# Refining a minibinder against a Brevundimonas MarR regulator

The target was a MarR family winged helix-turn-helix transcriptional regulator from Brevundimonas, possibly a single domain of it.

Target sequence: MRIAFVARAWITRANALFRGRGYTAAQRAHLYVLASKTKGLTQSELAAILRISEASLSRRIKLSIEEGLVSRHPLSGDGRANLIRLEPKGLDALNASDRVAREDRTRLLAGVTDEELAITAKVLKLLMDRVPQTPERPDA

Starting 81-residue minibinder: MSPEDGEDMSYIYLEIYAEALVRQAFSLFKKGKSVDEVTRILRSEGYEVSRSLVRKIKKAYLENGDDVDPVELSREVSADE

Folding the sequences together gives this model.
Amino acid sequence: MRIAFVARAWITRANALFRGRGYTAAQRAHLYVLASKTKGLTQSELAAILRISEASLSRRIKLSIEEGLVSRHPLSGDGRANLIRLEPKGLDALNASDRVAREDRTRLLAGVTDEELAITAKVLKLLMDRVPQTPERPDA
Amino acid sequence: MSPEDGEDMSYIYLEIYAEALVRQAFSLFKKGKSVDEVTRILRSEGYEVSRSLVRKIKKAYLENGDDVDPVELSREVSADE
Repeated sequence: MRIAFVARAWITRANALFRGRGYTAAQRAHLYVLASKTKGLTQSELAAILRISEASLSRRIKLSIEEGLVSRHPLSGDGRANLIRLEPKGLDALNASDRVAREDRTRLLAGVTDEELAITAKVLKLLMDRVPQTPERPDA
Repeated sequence: MSPEDGEDMSYIYLEIYAEALVRQAFSLFKKGKSVDEVTRILRSEGYEVSRSLVRKIKKAYLENGDDVDPVELSREVSADE
């Protein structure tokens, strides 16, 4: 209950803060990853890093392309794969969202120690890696 | 499959991961650790960091202290750097 509530509530809160500013929490997530990979990533690579389906990412990437935040570039050669790359407008949106998100994150984490945060980050990473795996079922 | 279910953990992880990474790096630099030592320690803790990123974090620590945005600071530069 607590993890699902916090996850949904934080996204809802972030989108409320971002309303009218031209970006969403989902867009911030994929723009952040692309800012770290300036040569670009395939949609499959980006979806894997974000731990979301390619179908879900495809809808978001289409919107971000329409808004000029990212672009699609053929990989050299036959164009069988495309790289998604951050555009200058996308970097501007990411930077603007960073300022808003930082102020809010500071309030939300007030009183949280460095050790508590490090443990939380470690546990979340472990769960992000493990939960999507298909569970083993007992044989009948 | 709801798209929102897959995204909730990614967004929260981004916000928490960047803060944890930078706070731990700053603590290690305060103890006098080198860029190489900090890189090794952070990787052993499961962080995906380059030596270049750790150098960037050290520069921010020396110039700005606690007055930097951990999320902005944690962005990797291109693998070519």

Initially, binder helix 1 lay against a nonpolar target surface including Trp10, Ile11, Leu117 and Met128, with target Arg28 and Arg105 alongside. Binder helix 4 reached target Tyr32 and Ser36.

Every structure and binding outcome here was computed, with nothing measured experimentally. Each variant was made from, and compared with, the best design so far, called the parent sequence. All changes were in the binder.

## Variant 1: R23K, V68T, S78H

These changes were predicted to be tolerated, without displacing the parent sequence. In helix 1, Lys23 lost arginine's salt bridge to target Asp114 and hydrogen bond to the target Val112 backbone. New backbone hydrogen bonds from binder Asp66 and Asp67 to target Arg102 may have compensated.

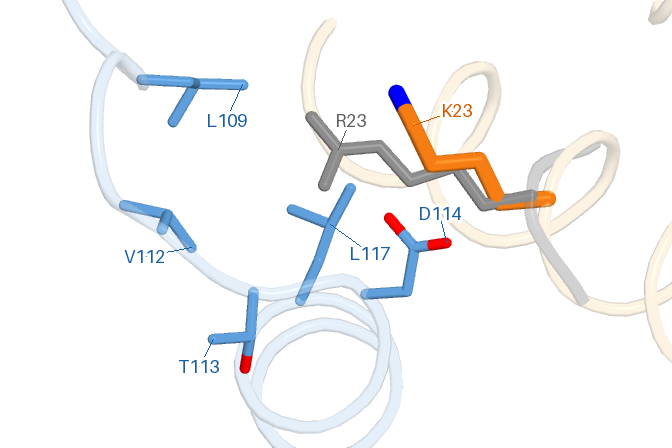
R23K near target Val112, Asp114 and Leu117, with the old side chain gray, the new one orange and target residues blue. Throughout, dashed lines are the polar contacts of just the one model drawn; the description keeps to bonds found in a majority of the models.

## Variant 2: D8F, I12L, R75N

The predictions rated this trio advantageous, and it became the parent sequence. In helix 1, Phe8 kept aspartate's contacts with target Ala7 and Ile11 and added Arg8, while Leu12 packed as isoleucine had. Asn75 gave up helix 4 contacts, including a salt bridge to target Asp98. An aromatic ring plausibly suited the nonpolar patch better than a carboxylate, but the pose shifted and no change was tested alone.

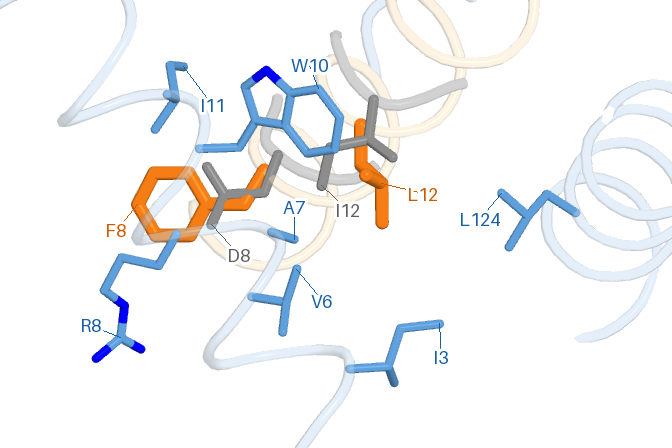
D8F and I12L near target Ala7, Arg8, Trp10 and Ile11.

## Variant 3: D5E

D5E was predicted to be damaging and was dropped. Early in helix 1, Asp5 had formed a salt bridge with target Arg8, whereas Glu5 made no lasting contact. The longer side chain apparently placed the same charge less well in this pose.

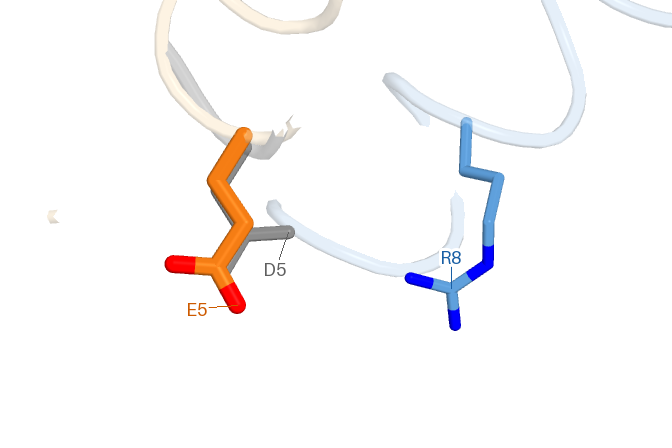
D5E beside target Arg8.

## Variant 4: V71Q

Predicted to be tolerated, V71Q left the parent sequence in place. Neither valine nor glutamine at this helix 4 position touched the target consistently, which fitted the unchanged outcome.

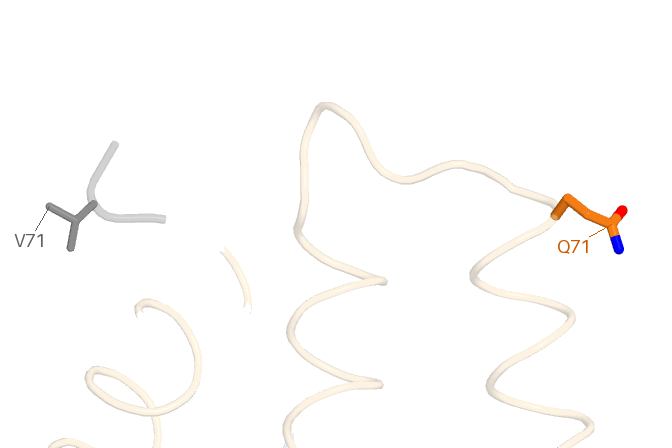
V71Q, with the old binder overlaid on the new pose and no target residue close enough to draw.

## Variant 5: D5Q, E19N, D69H

This combination was predicted to be damaging and was discarded. Two helix 1 salt bridges disappeared, from binder position 5 to target Arg8 and from position 19 to target Arg105. Loop position 69 made no stable contact either way. Neutral amides probably served these arginines less well than acids.

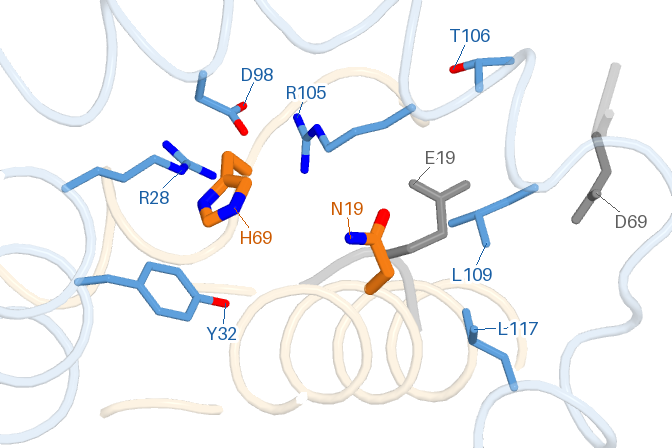
E19N and D69H near target Arg105, Thr106 and Leu109.

## Variant 6: D5E, Y47F, S74Y, A79K

Together these were predicted to be advantageous, and all were carried forward. The pose shifted, and two previously unengaged loop positions reached the target: Phe47 packed against target Ala118, and Lys79 against target Ser36 and Thr38. Binder Tyr74 stayed clear. This time Glu5 preserved the salt bridge to target Arg8, suggesting that its effect depended on context. The gain could not be assigned to one change.

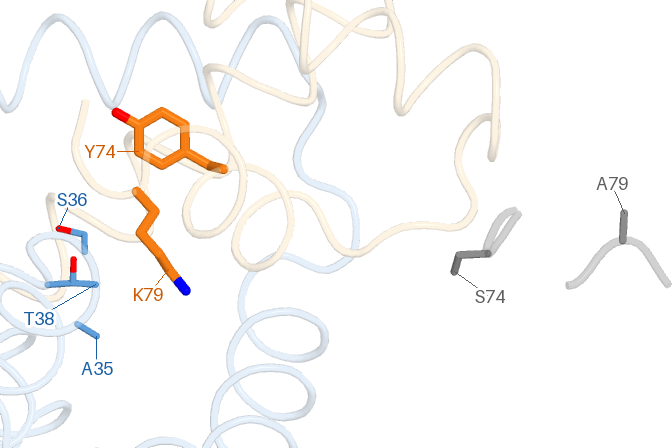
A79K and S74Y with target Ala35, Ser36 and Thr38, the old binder overlaid on the new pose.

## Variant 7: P3L, Q24W, E81Y

The set was predicted to be severely damaging and was rejected. Binder Leu3 and Tyr81 kept their predecessors' contacts with target Ser56 and Lys37, respectively. In helix 1, Trp24 spread over target Asp114, Glu115 and Ala118, where glutamine had only grazed Asp114. A bulky ring may have suited that acidic edge poorly, but the contacts did not clearly explain the loss.

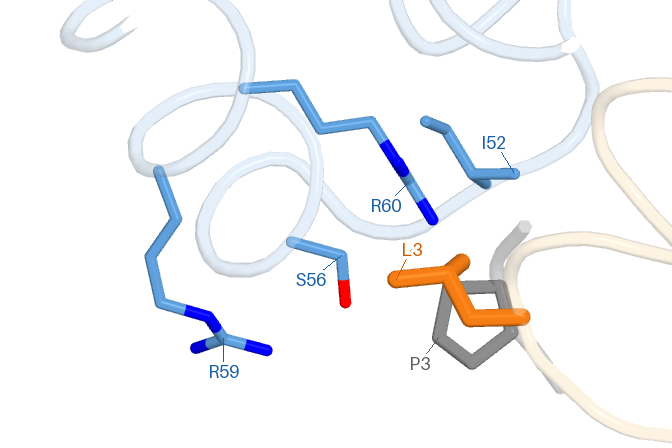
P3L near target Ile52, Ser56, Arg59 and Arg60.

## Variant 8: S10A, Y11F, E19R, L53I

These changes were predicted to be highly damaging and were not kept. No reliable binding pose emerged. In the parent sequence, binder Ser10 had hydrogen-bonded to the target Leu50 backbone, Tyr11 had hydrogen-bonded to target Arg28, and Glu19 had paired with target Arg105. Removing both hydroxyls and reversing a charge could have undermined helix 1 at several points. Binder Leu53, in helix 3, had made no regular contact.

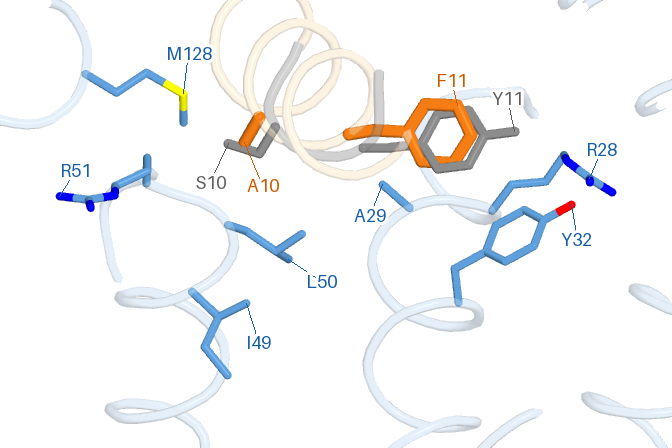
S10A and Y11F near target Arg28, Tyr32 and Leu50.

## Variant 9: V71Q

On the current parent sequence, V71Q was predicted to be advantageous and was adopted. Binder Val71 had rested against target Arg105, whereas Gln71 packed against target Tyr32 and hydrogen-bonded to it. Unlike in variant 4, the position now lay within reach of the target, which probably let the amide contribute.

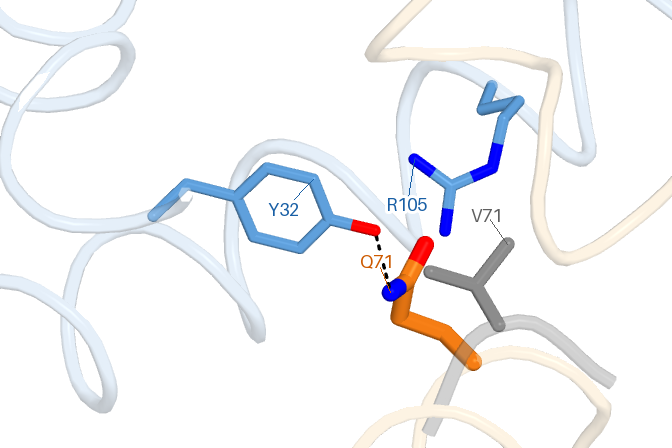
V71Q with target Tyr32 and Arg105.

## Variant 10: E15Q, S44A, G46R, D69K

The predictions found this group strongly damaging, so it was dropped. In helix 1, Gln15 traded salt bridges with target Arg28 and Arg105 for hydrogen bonds to target Tyr32 and Arg105. In the loops, Lys69 replaced an acid paired with target Arg102, and Arg46 approached target Lys122. The pose shifted, plausibly because attraction had given way to repulsion.

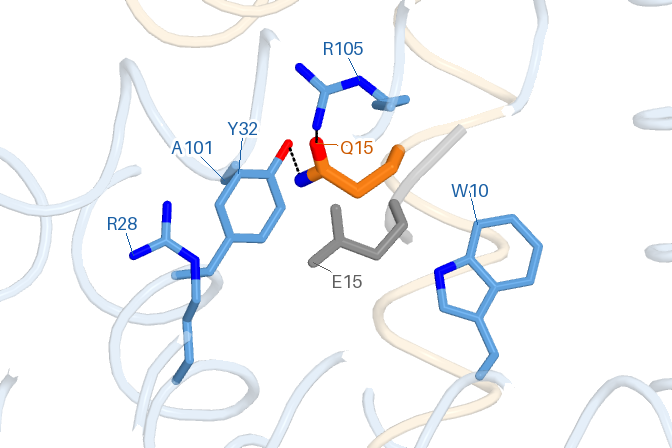
E15Q near target Arg28, Tyr32 and Arg105.

## Variant 11: M1D, L12M, L14V, D80E

This variant was predicted to be damaging and was set aside. Binder Met12 and Val14 kept the leucines' packing partners, while Asp1 exchanged contact with target Val131 for a salt bridge to target Arg59. In the tail, Glu80 lost aspartate's hydrogen bonds to target Ser36 and Thr38. That was a plausible cause, though not an isolated one.

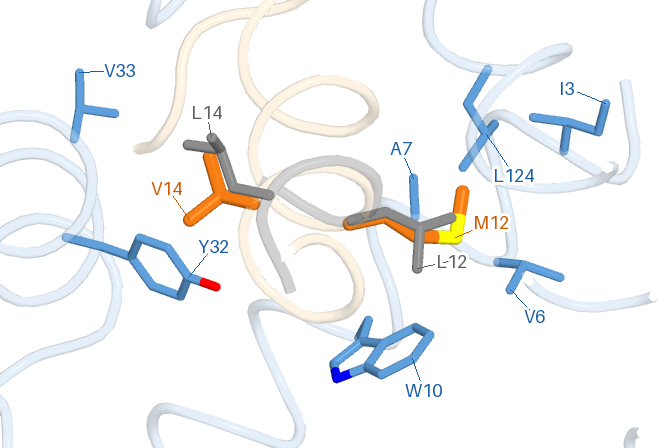
L12M and L14V near target Ala7, Trp10, Tyr32 and Leu124.

## Variant 12: F47L

F47L alone was predicted to be very damaging, and phenylalanine stayed. Its ring had extended from a loop to pack against target Ala121, which leucine only brushed. Covering so small a target side chain probably required the ring's reach.

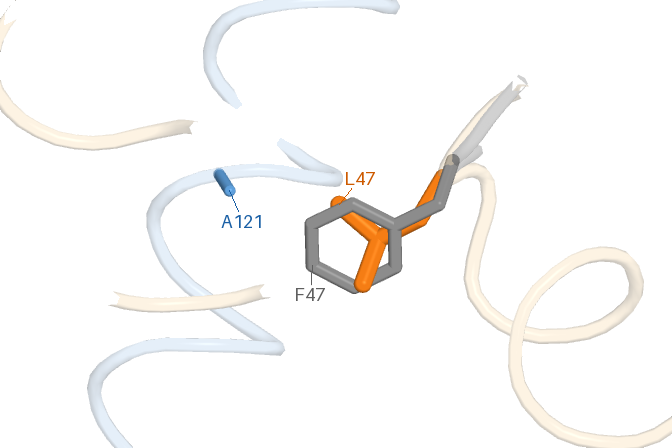
F47L beside target Ala121.

## Variant 13: Y11F, Y13F, K31Y

These helix 1 changes were predicted to be severely damaging and were discarded. No dependable pose remained for comparison. Previously, binder Tyr11 had contacted the target surface around Trp10 and Ala25, Tyr13 had lain against target Ala121, Lys125 and Met128, and Lys31 had paired with target Glu115. Their individual shares could not be separated here.

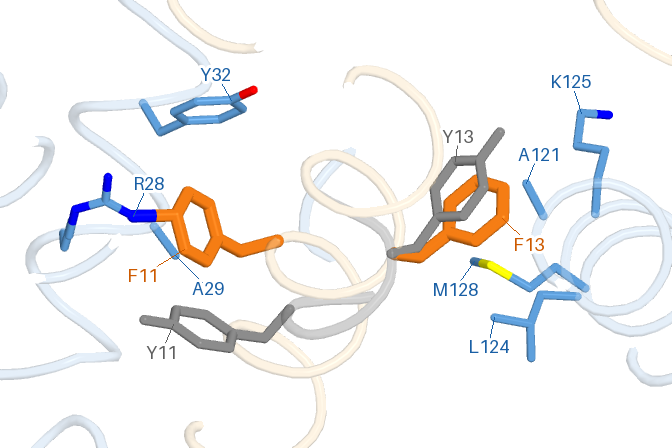
Y11F and Y13F near target Arg28, Tyr32, Lys125 and Met128.

## Variant 14: Y11F

By itself, Y11F was predicted to be strongly damaging and was rejected. Binder Phe11 still packed against target Trp10, Ile11 and Ala25, but lost Ala14 and Ala29. Tyr11 showed no hydrogen bond in this parent sequence, so its hydroxyl may have helped fill the site or seat the ring. This change may also have contributed to the losses in variants 8 and 13.

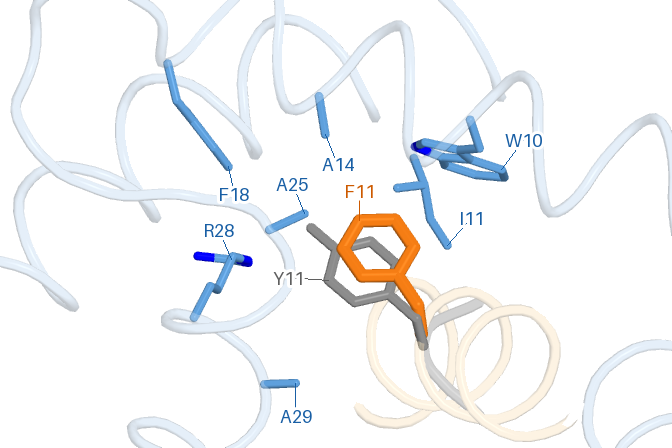
Y11F among target Trp10, Ile11, Ala14, Ala25 and Ala29.

## Variant 15: E15K

Predicted to be highly damaging, E15K was not retained. Binder Glu15 had bridged target Arg28 and Arg105, and lysine put a positive charge beside both. Together with variant 10, this suggested that the site needed an acid rather than just a polar group.

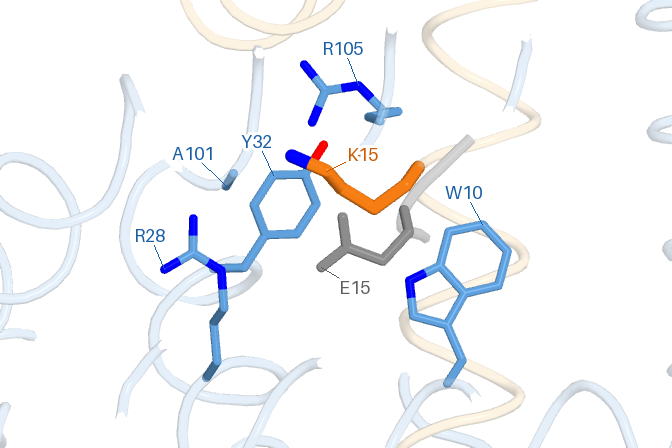
E15K with target Arg28, Tyr32 and Arg105.

## Variant 16: A18G

A18G was predicted to be advantageous and entered the parent sequence. In helix 1, Ala18 had grazed target Tyr32, while glycine made no persistent contact. Elsewhere, binder Gln71, Lys79 and Glu81 gained contacts with target Arg105, Thr38 and Lys37, respectively. Glycine usually destabilizes helices, but removing the methyl may have let neighboring parts settle closer.

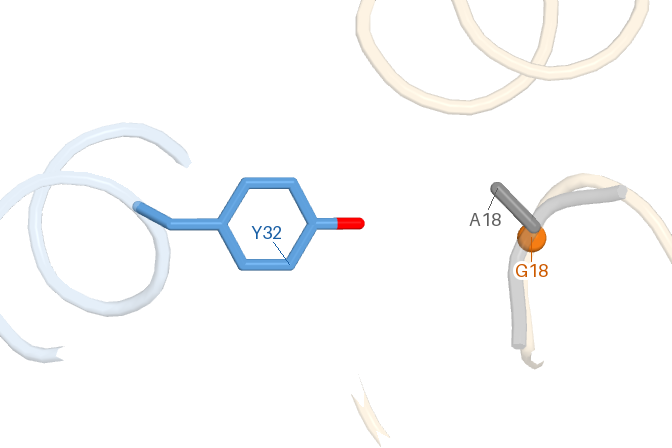
A18G beside target Tyr32.

## Variant 17: E72A

E72A was predicted to be tolerated, and the parent sequence stood. Alanine removed a salt bridge from binder helix 4 to target Arg102, suggesting that this pair contributed little.

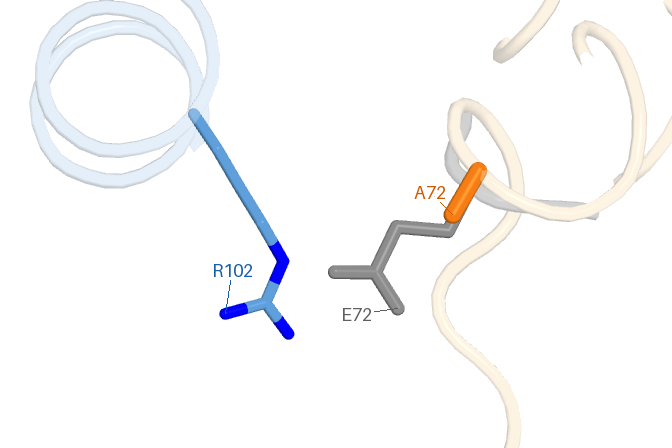
E72A beside target Arg102.

## The resulting design

Variant 16 was the best overall, carrying D5E, D8F, I12L, A18G, Y47F, V71Q, S74Y, R75N and A79K. It was predicted to be far better than the start, with a confidently modelled interface.

Final sequence: MSPEEGEFMSYLYLEIYGEALVRQAFSLFKKGKSVDEVTRILRSEGFEVSRSLVRKIKKAYLENGDDVDPQELYNEVSKDE

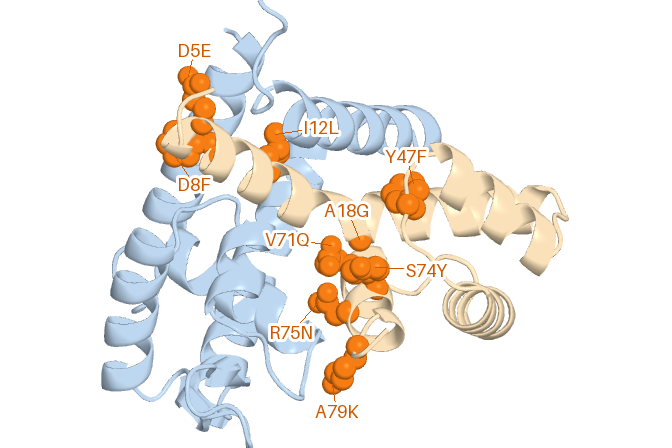
The final complex, with the target pale blue, the binder pale orange and side chains differing from the start as orange spheres.

## What this target wants from a binder

The predictions favored an interface carried by binder helix 1. Its Phe8, Met9, Leu12, Tyr13 and Ile16 covered the nonpolar surface spanning target Ala7, Ile11, Leu117 and Met128. Single changes gave the clearest preferences: tyrosine at binder position 11, glutamate at 15 facing target Arg28 and Arg105, and phenylalanine at 47 against target Ala121. Glycine at 18 and glutamine at 71, both near target Tyr32, also helped, the latter in only one of two backgrounds.

Grouped changes gave weaker support for an acid at binder position 19, facing target Arg105, and for aspartate at 80, bonded to target Ser36 and Thr38. The salt bridges from binder positions 23 and 72 appeared more dispensable.

The predictions argued against placing positive charges opposite the target's arginines, removing the hydroxyl of binder Tyr11, or replacing binder Phe47 with a smaller side chain such as leucine.